Nanobody variants against a Frigoribacterium flavin reductase-like domain protein

Target sequence: MTLTTTLAPVDRSAFAVFPSGVAALAATGPAGPDGMVVSSFTVGASFDPPMVTFSARDDSATWARLREAPTLGVSVLAADQGELCLRLSSRTRAARFADVAYTTTPDGAVLLTGTPLRLECVVHREVPAGDHLVVILQVLGAEVDGSASPLVYHDTAFHSLQPIA

Starting nanobody (VHH) sequence: EVKLVESGGGLVQPGGSLRLSCAASGFLFGSYWIGWYRQTPGKQRDLVADIAMDGFIIYGDSVKGRFTISRDNTKNTVYLQMNSLKPEDTAVYYCAASNIFDPQRDYWGQGTQVTVSS

Here is the predicted structure of the unmutated complex.
Amino acid sequence: MTLTTTLAPVDRSAFAVFPSGVAALAATGPAGPDGMVVSSFTVGASFDPPMVTFSARDDSATWARLREAPTLGVSVLAADQGELCLRLSSRTRAARFADVAYTTTPDGAVLLTGTPLRLECVVHREVPAGDHLVVILQVLGAEVDGSASPLVYHDTAFHSLQPIA
Amino acid sequence: EVKLVESGGGLVQPGGSLRLSCAASGFLFGSYWIGWYRQTPGKQRDLVADIAMDGFIIYGDSVKGRFTISRDNTKNTVYLQMNSLKPEDTAVYYCAASNIFDPQRDYWGQGTQVTVSS
Repeated sequence: MTLTTTLAPVDRSAFAVFPSGVAALAATGPAGPDGMVVSSFTVGASFDPPMVTFSARDDSATWARLREAPTLGVSVLAADQGELCLRLSSRTRAARFADVAYTTTPDGAVLLTGTPLRLECVVHREVPAGDHLVVILQVLGAEVDGSASPLVYHDTAFHSLQPIA
Repeated sequence: EVKLVESGGGLVQPGGSLRLSCAASGFLFGSYWIGWYRQTPGKQRDLVADIAMDGFIIYGDSVKGRFTISRDNTKNTVYLQMNSLKPEDTAVYYCAASNIFDPQRDYWGQGTQVTVSS
């Protein structure tokens, strides 16, 4: 007796069950702060030197502008920052950073306050993957706030973490 | 893919009301901005109203107080209640969607005509 299975064709909605963090990518542009949010951010692409990744559409106008910055800010969003995520994703680009608290580094990285993790990065490599670029960033510096809990994106909704007892 | 189908347009007298509906093909509905733009001949599309997850809403200045956007996630449908309609509201109304993590790609419906006249 042989047990086999045939999996269905991939439906994009199937990926909603995978939990992810939410990160903002931001830098100083000619008209002030510029940025985007991603749910594809991950750590651990390398530990020596430290590298992280995310994916952007290959035709992203925001990424095309951000990649030109000397350094890039990455801020992992906190559990209470779902509205900030929505604001930064607004189709009205000029409004994205209105009423948003941030600091900048000397090289122009934009780091969002109140976030559990803030990184200053440079682009190491961009790798084409279908309709996206997998972007590998080398981390130049980091700031950690252990009192802030991260925002989780899962099943098309925002969540906070609760430890398993 | 996201697919958007508008309905509810028509002819109405000034001061009247209409309710537009936009039915979305429901994949990842909660992760999208879904809203309404309008266009008159020879002009760019103007924002009317946009709604994201759980009721975060942006309105265009010309419709604040007169129009109300809402969503029903169980029906994958976004509604635009248009009250106190004026001749200036005459336009083709388009439903539009974009993913919150991919705001560069908009999806558009085919449009529905709203005409406000005697």

The target site includes hydrophobic residues (V22, V37, V38, L86, Y153, F158), a polar stretch from R57 to T62, and a loop carrying S90 and R91. All structures and binding outcomes here are computed rather than measured. Numbering runs sequentially along each chain, without an antibody scheme. Every mutation is in the binder, and each trial is compared with the reference, the best design so far.

1. S98G+Q104N changes two CDR3 residues, which lie against target R91 and S60 respectively. If the pair is introduced, binding is predicted to stay about the same, and the start remains the reference. G98 has no stable contact and N104 only grazes target D59 and S60, so neither original contact appears to contribute much.

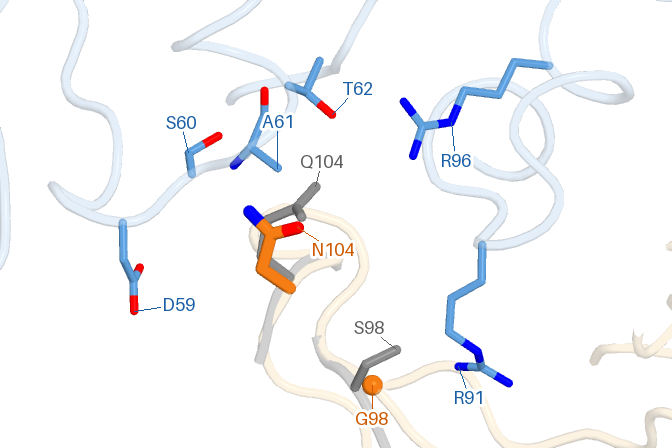
S98G+Q104N near target D59, S60 and R91, with old side chains in gray, new ones in orange and target residues in blue. Throughout, dashed lines are the polar contacts of just the one model drawn; the text follows the consensus of the predictions, so the two can differ.

2. L28R+I34P alters CDR1, where L28 rests on target T156 and I34 just reaches target R91. The predicted consequence is that binding worsens, and the pair is dropped. The variant cannot be placed reliably on the target. Proline may distort the strand supporting CDR1, or arginine may suit the leucine's site poorly; the trial does not separate them.

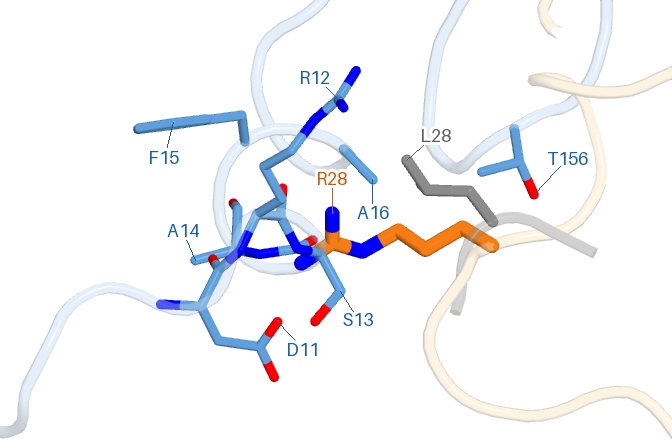
L28R laid onto the reference pose, near target R12, S13, A16 and T156.

3. F27Y adds a hydroxyl to a CDR1 ring that brushes target S13. With this mutation, modelled affinity stays about where it was, and the reference stands. Y27 has no lasting target contact, probably being too peripheral to matter. Binder Y37 gains a hydrogen bond to target R91, without evident benefit.

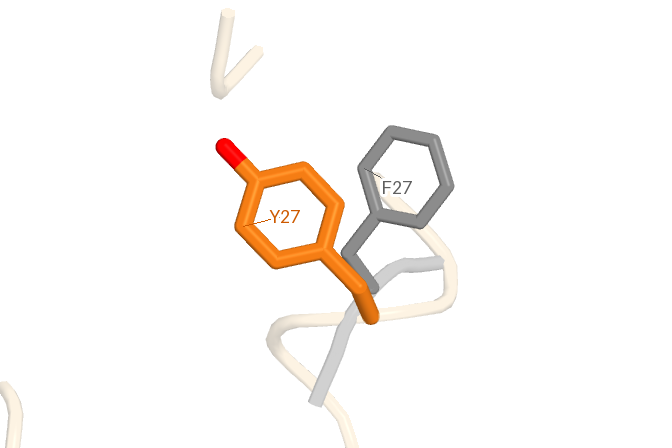
F27Y with the reference binder laid onto the new pose and no target residue close enough to draw.

4. Q104D puts a shorter, acidic side chain where the CDR3 glutamine leans on target S60. Scoring suggests better binding, and Q104D enters the reference. D104 hydrogen-bonds to target S60 and T62 and to the backbone of A61 and T62, while binder S31 gains a hydrogen bond to target Y153. A carboxylate suits the exposed backbone NH groups at the start of a helix. Similarly sized asparagine brings no gain in trial 1, alongside S98G, so charge probably matters.

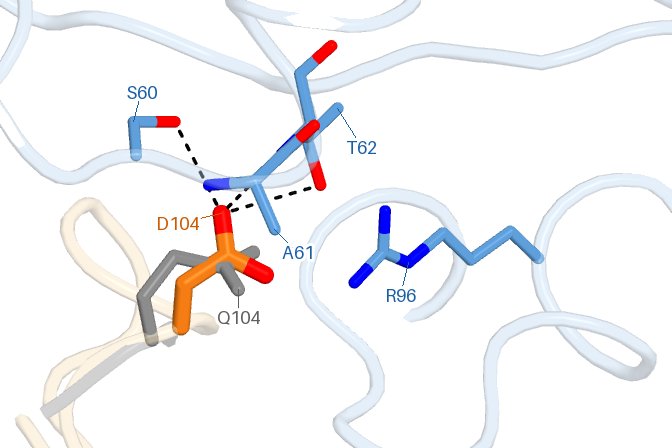
Q104D with target S60, A61, T62 and R96.

5. W33S removes a CDR1 indole that lies against target L86 and S90 and hydrogen-bonds to S89 and the L86 backbone. If it is introduced, predicted binding is severely impaired, so W33 stays. The serine makes no stable contact. Polar contacts rearrange elsewhere, with binder D106 replacing D50 as the salt-bridge partner of target R91. Serine is presumably too short to supply either the packing or the hydrogen bonds.

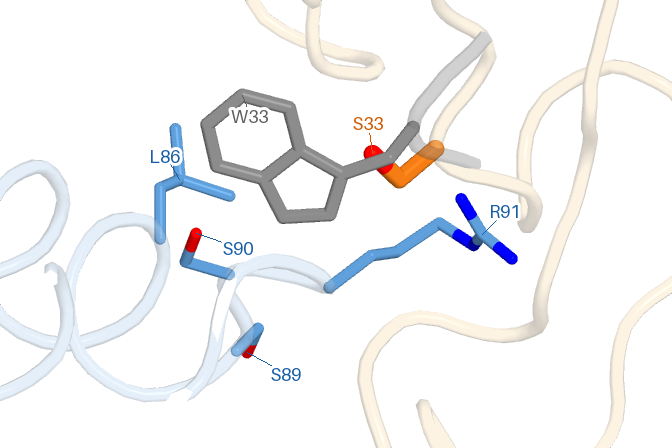
W33S with target L86, S89, S90 and R91.

6. D50G+S98G removes two partners of target R91: a salt bridge from CDR2 and a hydrogen bond from CDR3. Here modelled binding worsens, and the reference is kept. Neither glycine holds a contact, the binder shifts, and binder W33 and M53 lose their packing against target L86 and F158 respectively. S98G is tolerated in trial 1, making D50G the likelier cause, though losing both side chains together may be what matters.

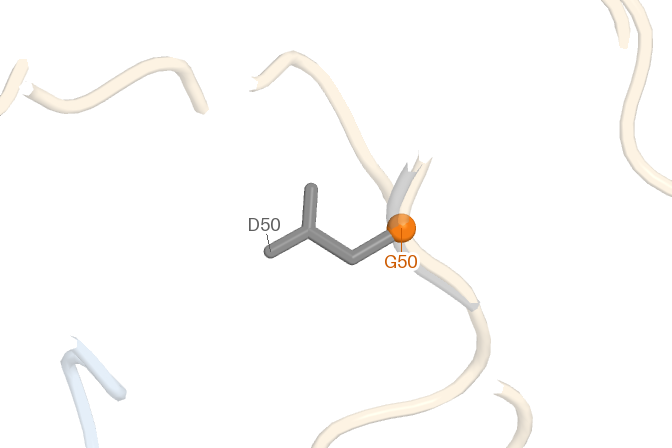
D50G with the reference binder laid onto the new pose and no target residue within drawing range.

7. G35R adds a long, positive side chain at a CDR1 position that scarcely reaches target R91. With it, predicted affinity is about level, and the mutation is not kept. R35 lies against R91 despite their like charges. Binder D50 loses its salt bridge, but binder D106 and D54 gain bridges to target R91 and R87 respectively, which may offset the cost.

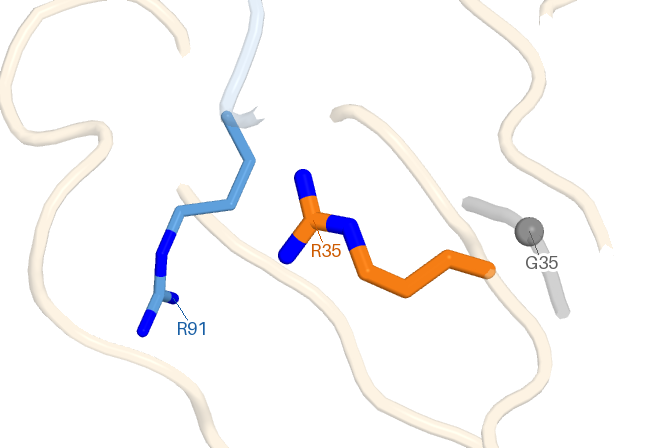
G35R with target R91.

8. A97E+D104L changes a CDR3 alanine that grazes target R91 and the aspartate hydrogen-bonded to target S60, A61 and T62. Scoring suggests poorer binding, so the reference stands. The binder moves, leaving L104 against target R12 and E97 without a regular partner. Leucine cannot make the aspartate's hydrogen bonds, a plausible cause, although a charge at 97 could also disturb the base of CDR3.

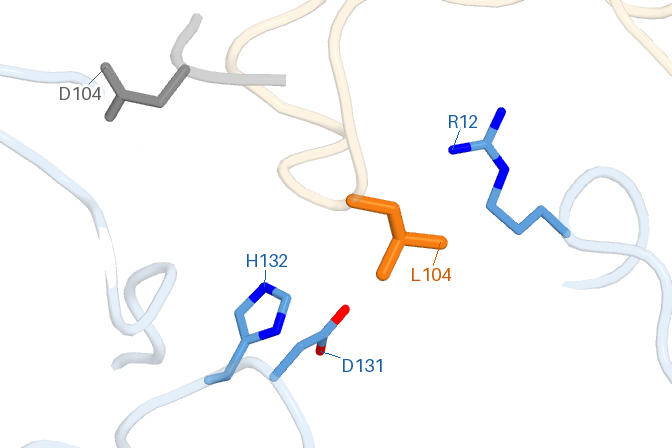
D104L with the reference binder laid onto the new pose, near target R12, D131 and H132.

9. S31A deletes the CDR1 hydroxyl that hydrogen-bonds to target Y153. If it is introduced, essentially no change in binding is expected, and the reference keeps S31. A31 only skims target Y153 and T156. The hydrogen bond seems dispensable, perhaps because water serves equally well as a partner.

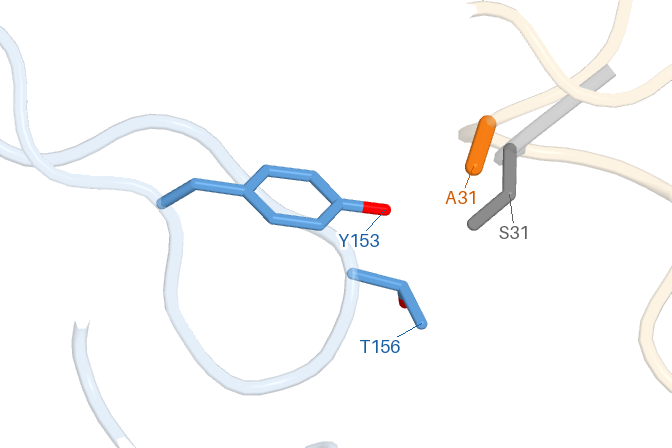
S31A with target Y153 and T156.

10. D54L replaces a CDR2 carboxylate that sits against target L86. In the model, binding improves, and D54L joins the reference. L54 contacts target G82, L86 and F158. Binder M53 also reaches target A157, and binder D106 forms a salt bridge with target R91. Leucine probably covers this hydrophobic patch without the cost of stripping water from a charge.

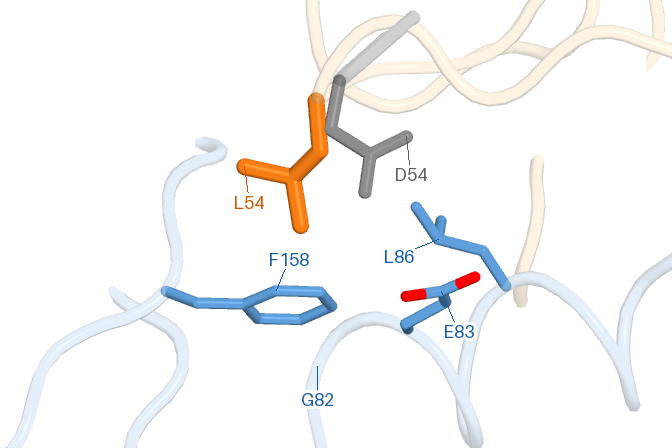
D54L with target G82, E83, L86 and F158.

11. S98Q+F101S enlarges the serine beside target R91 and removes a CDR3 ring nestled among target V22, V37, V38, S39, C85 and Y153. With this pair, predicted affinity falls sharply, and neither mutation is kept. No reliable binding arrangement emerges. Emptying that largely hydrophobic pocket is the likely reason, but crowding by Q98 cannot be excluded.

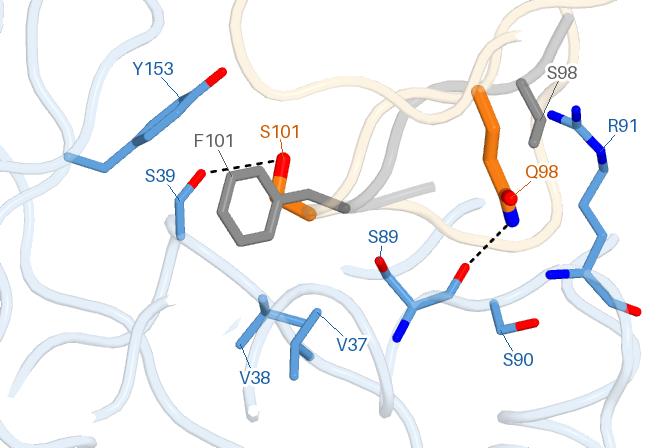
S98Q+F101S near target V37, V38, S39, R91 and Y153.

12. D50W+A97D replaces a salt-bridge partner of target R91 and an alanine in marginal contact with the same arginine. Scoring suggests much poorer binding, and the reference is unchanged. The binder's placement is too uncertain to assign contacts. Tryptophan may crowd R91 while removing a countercharge, and D97 may disturb the binder's own packing.

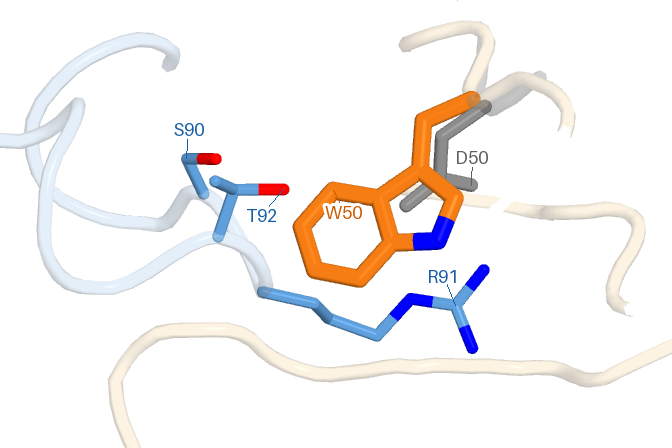
D50W laid onto the reference pose, near target S90, R91 and T92.

13. S31G+I34M changes CDR1, where S31 now rests on target T156 and I34 brushes target R91. If both are introduced, binding is predicted to improve, and both are carried forward. G31 lightly touches target Y153 and T156, and M34 remains at the fringe of R91. These contacts do not explain the gain, and neither mutation can be credited alone.

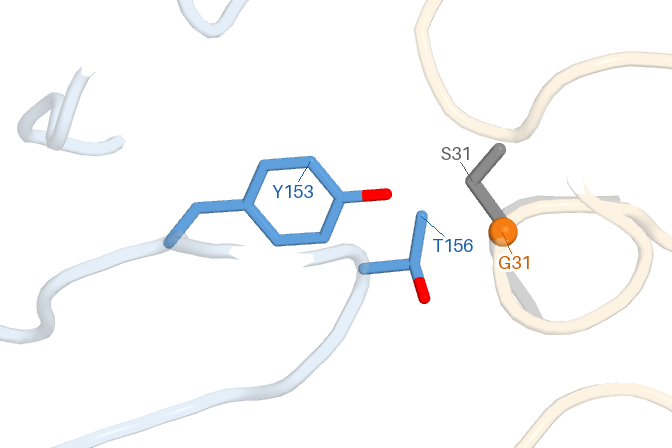
S31G with target Y153 and T156.

14. G55N+I58E changes CDR2, where G55 has no stable target contact and I58 skims target S90, T92 and A95. The computed result is that binding improves, and this variant becomes the reference. E58 hydrogen-bonds to target S90, while N55 finds no consistent partner. A polar side chain plausibly suits this loop better, although N55 could contribute through the shape of CDR2.

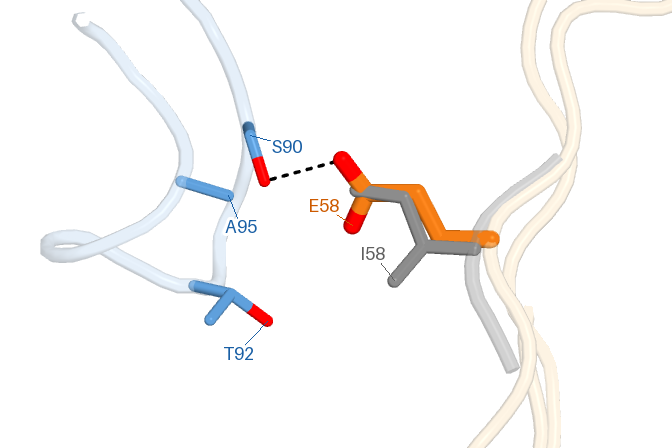
I58E with target S90, T92 and A95.

15. R105Y replaces a CDR3 arginine that forms a salt bridge with target D59 but lies against the like-charged target R57. With tyrosine, modelled affinity stays roughly where it was, and the reference keeps R105. Y105 also rests on R57. Losing an attraction and a repulsion together may roughly balance out.

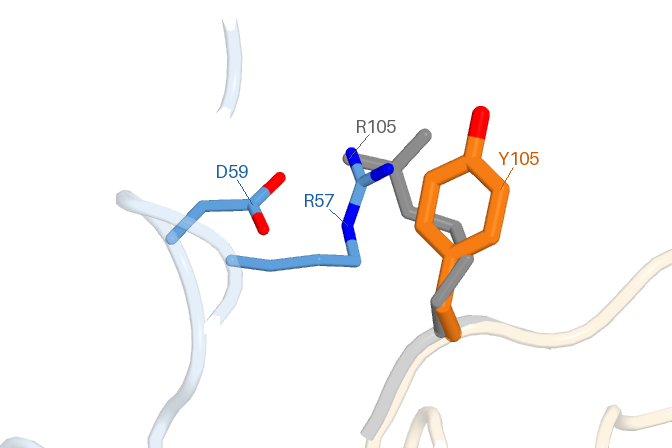
R105Y with target R57 and D59.

The best design is that of trial 14, carrying S31G+I34M+D54L+G55N+I58E+Q104D. It is predicted to bind far better than the start, with a confidently modelled interface.

Final sequence: EVKLVESGGGLVQPGGSLRLSCAASGFLFGGYWMGWYRQTPGKQRDLVADIAMLNFIEYGDSVKGRFTISRDNTKNTVYLQMNSLKPEDTAVYYCAASNIFDPDRDYWGQGTQVTVSS

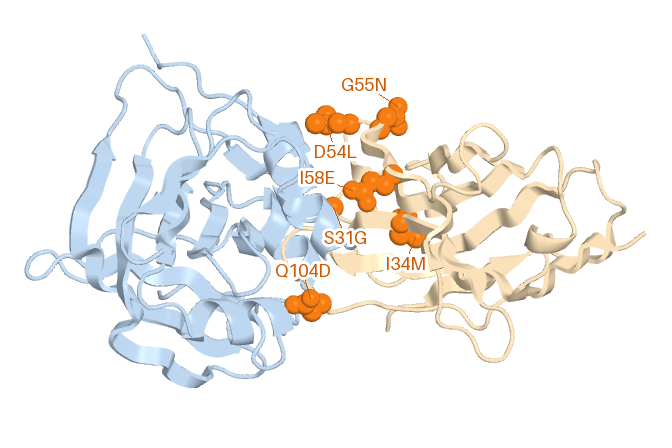
The final complex, with the target in pale blue, the binder in pale orange and side chains that differ from the start as orange spheres.

The predictions favor a binder with two aromatic anchors: W33 against target S89 and S90, and F101 in the pocket around target V37, V38 and Y153. Only W33 is tested alone. They also favor hydrophobic CDR2 side chains over target L86 and F158, with leucine preferred to aspartate at 54, alongside binder M53 and F56.

Around these, the predictions favor well-placed acidic residues: binder D104 at the target A61 and T62 backbone, D50 and D106 at target R91, and probably E58, tested only with N55, at target S90. Binder G31 and M34 are favored as a pair, and positions 27, 35 and 105 tolerate the mutations tried. The changes to avoid are shrinking W33 and, on the evidence of paired mutations only, shrinking F101, removing the acids at 50 or 104, placing an acid at 97, or introducing L28R+I34P.